# Mutations in a minibinder against tubulin-specific chaperone A

Target, tubulin-specific chaperone A from Trebouxiaceae (possibly a single domain): MADQEIRQVKIKTGSVRRLAKELALYEKEREAEQAKVDRLKADGAEIHDLKHAENVLAEASMMIPDTRQRLQAALGDLKYLVAEVEDNPDVIASEEFAAAKAIIAEMEPLFQ

Starting minibinder, 79 residues: SIRRIRRIITRIGKLKPQSSIEELKELISIVEELEEEAAAAAAKEEDEEIEIEIEDIRMKLGEVKARLQFRLKLLKSQQ

The site lay on target helices and ran from a basic patch (R7, K10, R18) to a largely acidic one (E22, E29, E59, D66) that also held Y26, M62 and M63. The binder met it with helix 3 and the preceding loop.

All structures and effects on binding described here were computed by a structure prediction model, not measured in a laboratory. Each design was made from, and compared with, the best one so far, called the working design.

## Design 1: E46Q, E48M and R71E

Binder loop residue E46 made a backbone hydrogen bond to target R7. On helix 3, E48 lay against target R7 and formed a salt bridge with K10, while binder R71 grazed target E59.

The mutations were predicted to be harmful and were dropped. Q46 kept the backbone bond, but M48 touched target R7 and K10 without a salt bridge, and E71 put a negative charge beside target E59. Either electrostatic change could have been responsible.

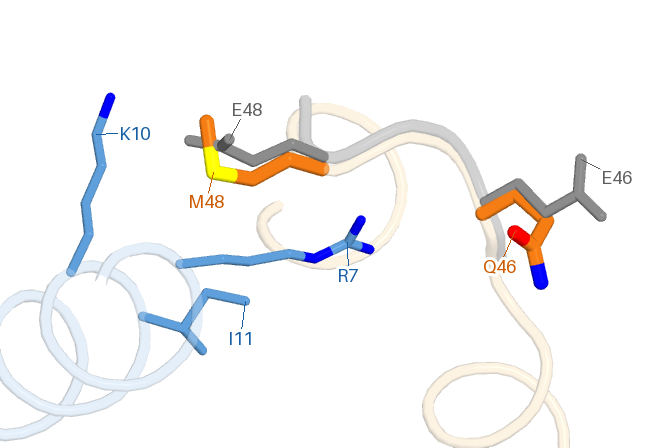
Binder mutations E48M and E46Q near target R7, K10 and I11, with old side chains gray, new ones orange and target residues blue. In every panel, a dashed line is a polar contact in that particular model; only those that persist from model to model count as bonds in the text.

## Design 2: E51Y, E63D and F70L

All three positions lay on helix 3. Binder E51 paired with target R7 and touched I11, E63 hydrogen-bonded to target Y26 close to E22, and F70 covered target A58, E59 and M62.

This set was predicted to be severely damaging and was discarded. No reliable binding arrangement emerged, so the cause was uncertain, although losing a salt bridge and an aromatic surface together was a plausible one.

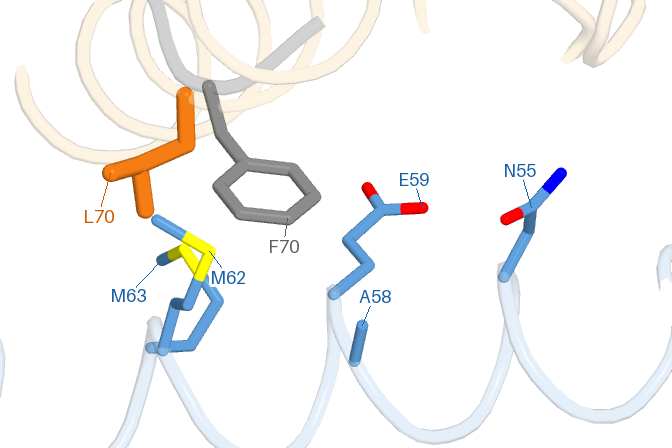
Binder mutation F70L beside target A58, E59 and M62.

## Design 3: M59R and E63Q

On helix 3, M59 rested against target S15 and R18. Binder E63 bonded to target Y26 but sat near the like charge of target E22.

The pair was predicted to improve binding and entered the working design. R59 formed a salt bridge with target E22 and lay along L19 and R18, despite the latter's positive charge. Q63 hydrogen-bonded to target E22 and touched target M63, against which binder A66 no longer packed. Turning repulsion at E22 into attraction probably explained the gain, though neither mutation was tested alone.

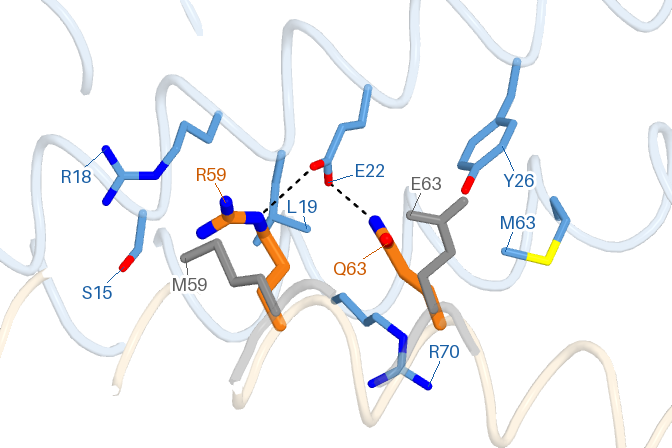
Binder mutations M59R and E63Q with target R18, L19, E22, Y26 and M63.

## Design 4: E45F and R59F

Loop residue E45 made a backbone hydrogen bond to target R7, and binder R59 held the salt bridge to target E22.

The prediction was that binding would be greatly impaired, and both mutations were rejected. F45 had no stable contact, and binder D47 lost its backbone bond to target R7. F59 still touched target L19 and E22 but could not pair with the acid. Contacts gained from binder Q63 to target Y26 and binder A66 to target M63 apparently did not compensate.

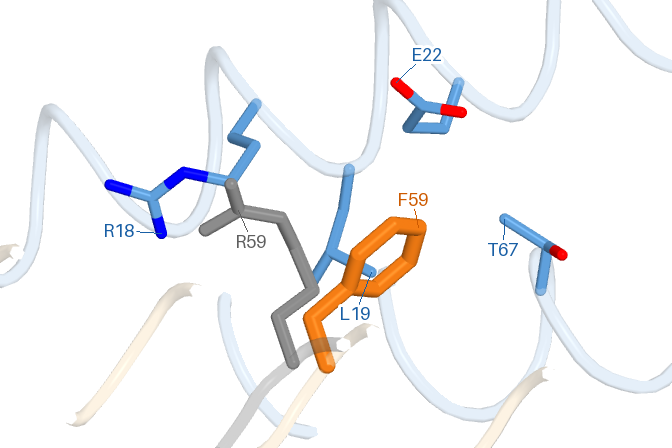
Binder mutation R59F among target R18, L19 and E22.

## Design 5: D47N and R67A

D47, in the loop, made a backbone hydrogen bond to target R7. R67, on helix 3, lay across target E59 and M63 and formed a salt bridge with the former.

Predicted to be very harmful, this combination was set aside. The binder could not be placed with confidence. Removal of the long, charged R67 side chain was a likely cause, but this design could not separate it from D47N.

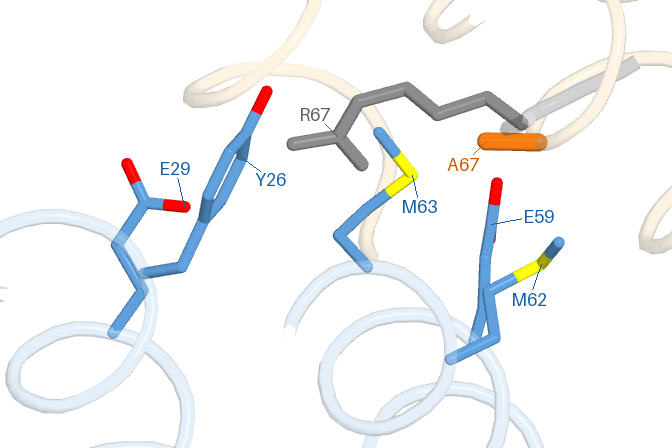
Binder mutation R67A facing target E29, E59 and M63.

## Design 6: E45R, E51R and G62R

Loop residue E45 made its backbone bond to target R7. On helix 3, E51 engaged target R7, Q8 and I11, and G62 made a backbone hydrogen bond to target R70.

The three arginines were predicted to be highly damaging and were not kept. R45 and R51 found no steady partner, and R62 approached the like charge of target R70. Binder E46 and D47 lost their bonds to target R7, and E48 its salt bridge to target K10, suggesting repulsion from the basic patch.

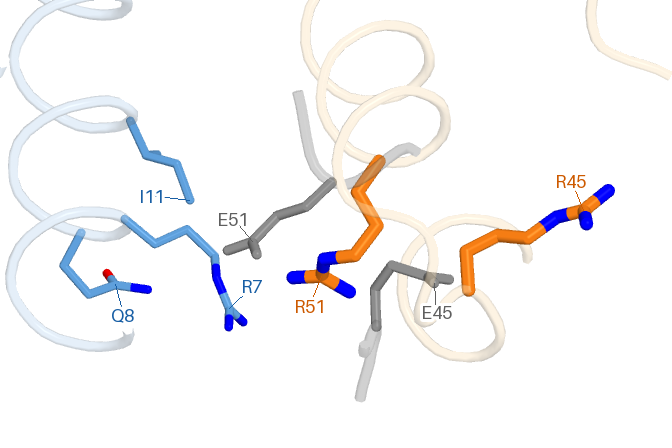
Binder mutations E51R and E45R near target R7, Q8 and I11.

## Design 7: E46Q and E48K

Binder E46 had a backbone bond to target R7, and E48 paired with target K10.

A large impairment of binding was predicted, so the working design stood. No dependable complex was obtained. Because Q46 had preserved its bond in design 1, the charge reversal facing target R7 and K10 was the likelier cause.

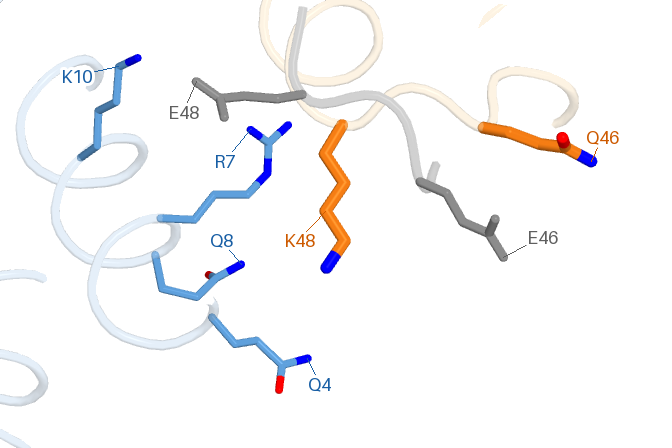
Binder mutations E48K and E46Q beside target R7 and K10.

## Design 8: R67A

Binder R67, which contacted target E59 and M63, was now shortened on its own.

This single mutation was predicted to be severely harmful and was discarded. The binder again lacked a well-defined position, so R67A could account for design 5 without D47N. Alanine presumably supplied neither the charge nor the reach needed here.

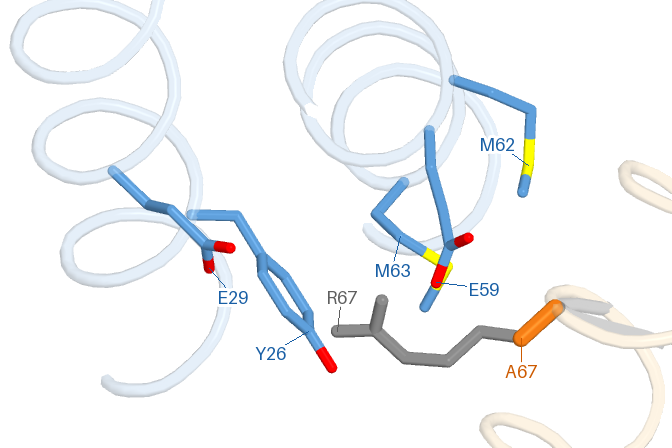
Binder mutation R67A, overlaid on the earlier pose, with target E29, E59 and M63.

## Design 9: L15P

L15 lay in a binder loop and had no persistent contact with the target.

Proline was predicted to be advantageous and was carried forward. P15 made no steady contact either, but E55 on helix 3 gained packing and a hydrogen bond with target S15, plus a salt bridge to target R18. Proline restricts the backbone and may have acted indirectly by settling the helices.

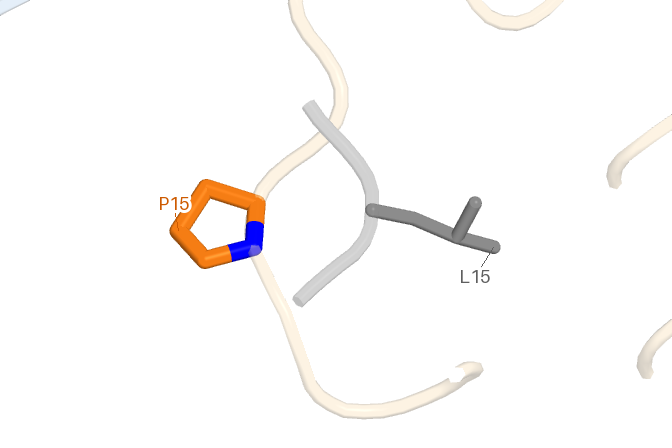
Binder mutation L15P, with the two binders superimposed and no target residue close enough to draw.

## Design 10: E45Y and A66K

Loop residue E45 bonded through the backbone to target R7, while A66 on helix 3 only brushed target M62, M63, D66 and R70.

Together the mutations were predicted to be strongly damaging, and neither was retained. K66 touched target M63 and formed a salt bridge with D66, and binder E48 gained one with target R7. However, Y45, E46 and D47 all lost their bonds to target R7, and E48 its packing against target K10. Loosening the loop probably outweighed the new charge pairs.

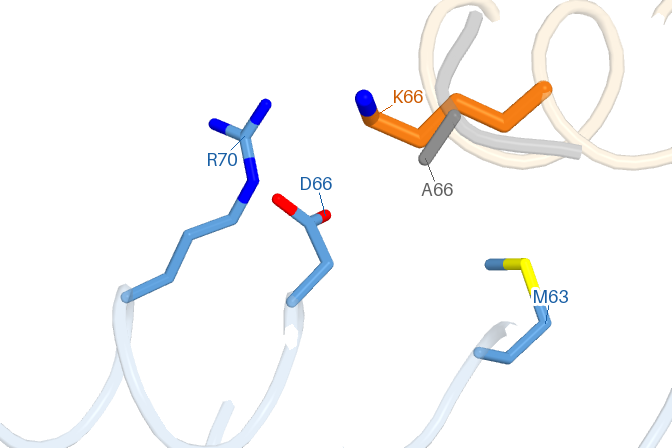
Binder mutation A66K with target M63, D66 and R70.

## Design 11: E46Y, I52E and R67F

Loop residue E46 bonded to target R7. On helix 3, I52 lightly touched target I11 and R18, and R67 by now paired with both target E29 and E59 while lying against M63.

The set was predicted to impair binding severely and was dropped. No trustworthy arrangement was available to inspect, but design 8 suggested that losing R67 could have been enough.

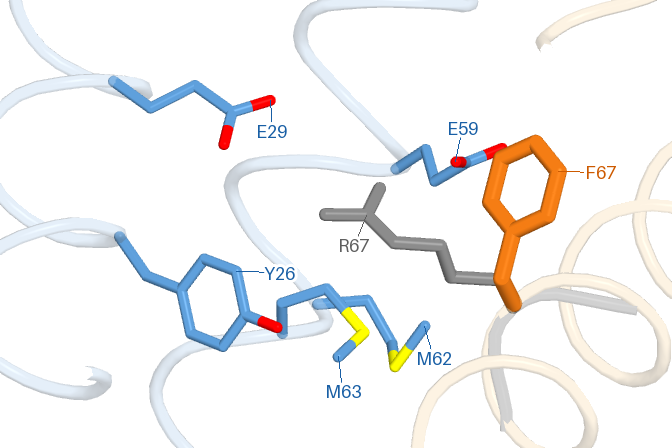
Binder mutation R67F, overlaid on the earlier pose, near target E29, E59 and M63.

## Design 12: E51S and E55D

On helix 3, E51 formed a salt bridge with target R7, hydrogen-bonded to Q8 and touched I11. Binder E55 contacted target I11, S15 and R18.

Shortening both was predicted to be harmful, and the glutamates stayed. S51 merely grazed target I11. D55 kept target I11 and R18 but lost S15, and binder D47 lost its bond to target R7. Reach, as well as charge, appeared to matter.

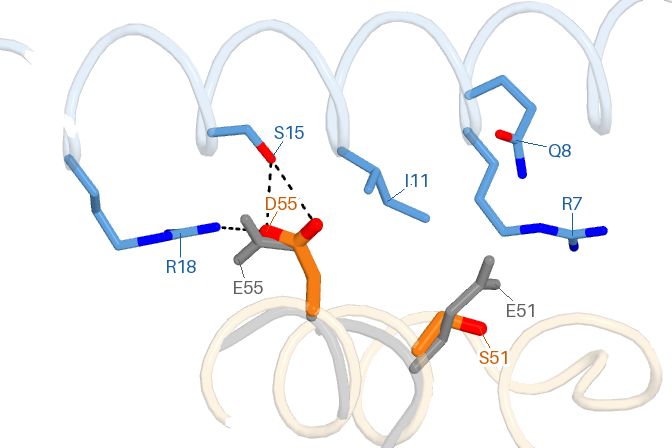
Binder mutations E55D and E51S along target R7, Q8, I11, S15 and R18.

## Design 13: A41R

A41, on binder helix 2, had no steady target contact.

Arginine was predicted to be tolerated, with essentially no change, and the working design remained as it was. R41 also had no stable partner on the target, which probably explained its neutrality.

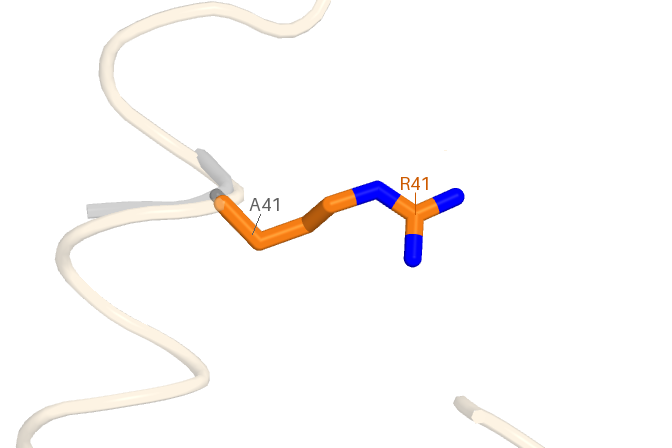
Binder mutation A41R, with no target residue close enough to draw.

## Design 14: D56M and F70E

On helix 3, D56 made only glancing contact with target R18, whereas F70 covered target A58, E59 and M62.

These mutations were predicted to be very damaging and were rejected. The binder's placement became uncertain. Putting a carboxylate where a ring had met target M62 and the acidic E59 seemed the likelier cause, although D56M may have contributed.

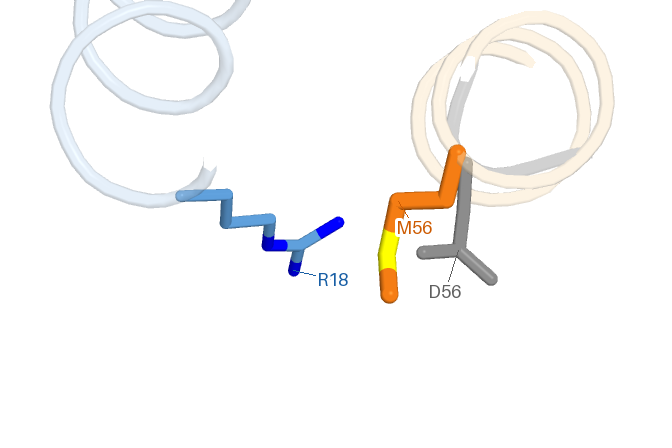
Binder mutation D56M, overlaid on the earlier pose, beside target R18.

## Design 15: R67F

Binder R67, the salt-bridge partner of target E29 and E59, was the only residue changed.

Phenylalanine was predicted to be highly harmful and was not adopted. As with alanine, no reliable complex emerged, implying that hydrophobic bulk could not replace the positive charge.

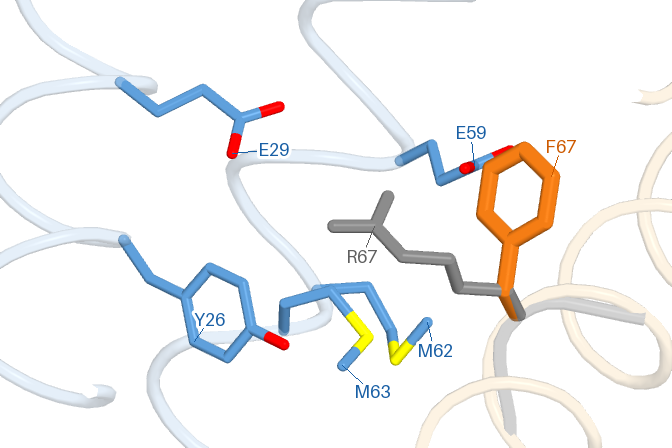
Binder mutation R67F, overlaid on the earlier pose, with target Y26, E29, E59 and M63.

## Design 16: I2L, A41R and V64A

Binder I2, A41 and V64 lay on helices 1, 2 and 3, respectively, and none touched the target consistently.

The combination was predicted to be helpful and became the working design. None of the new side chains made a steady target contact, so the contacts did not explain the gain. A41R had been neutral alone, which pointed tentatively to I2L, V64A or a joint effect.

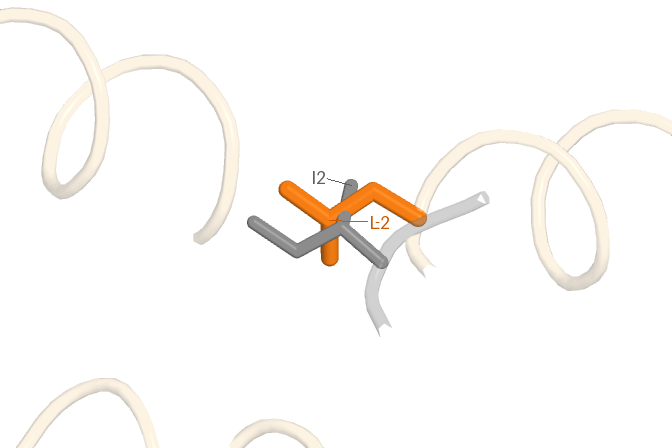
Binder mutation I2L, with no target residue close enough to draw.

## The final design and the target's preferences

Design 16 was the best overall, carrying I2L, L15P, A41R, M59R, E63Q and V64A. It was predicted to bind far better than the starting design, with a confidently modelled interface.

Final sequence: SLRRIRRIITRIGKPKPQSSIEELKELISIVEELEEEAAARAAKEEDEEIEIEIEDIRRKLGQAKARLQFRLKLLKSQQ

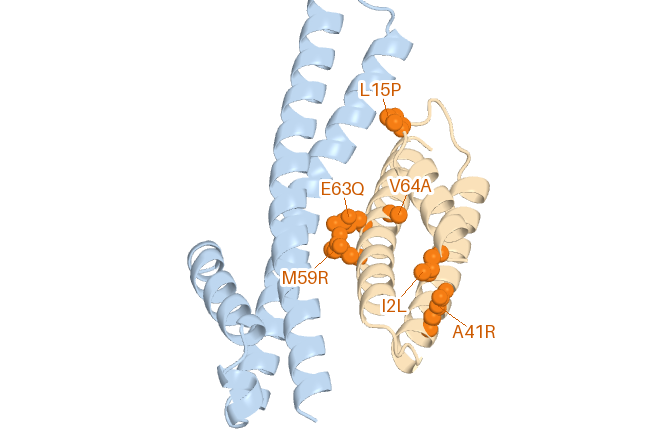
The final complex, with the target pale blue, the binder pale orange and side chains that differ from the start as orange spheres.

The predictions favored a binder whose charges complemented the site. At the basic end, this meant binder E45 and E46 making backbone bonds to target R7, followed by glutamates at 48, 51 and 55 reaching target K10, R7 and R18. In the middle, they favored arginine at 59 and neutral glutamine at 63 against target E22, with binder G62 bonding to target R70.

At the acidic end, the clearest preference was for binder R67 between target E29 and E59, since both single replacements were predicted to be severely damaging. Binder F70 over target A58 and M62 also appeared valuable, though it was never changed alone. Binder R71, L74 and P15 completed the interface at target E59, N55 and V56, respectively.

The predictions disfavored replacing R67. On the less direct evidence of combined mutations, they also disfavored basic or aromatic residues in place of the acids at binder positions 45 to 51, shorter side chains at 51 and 55, and the loss of R59 or F70.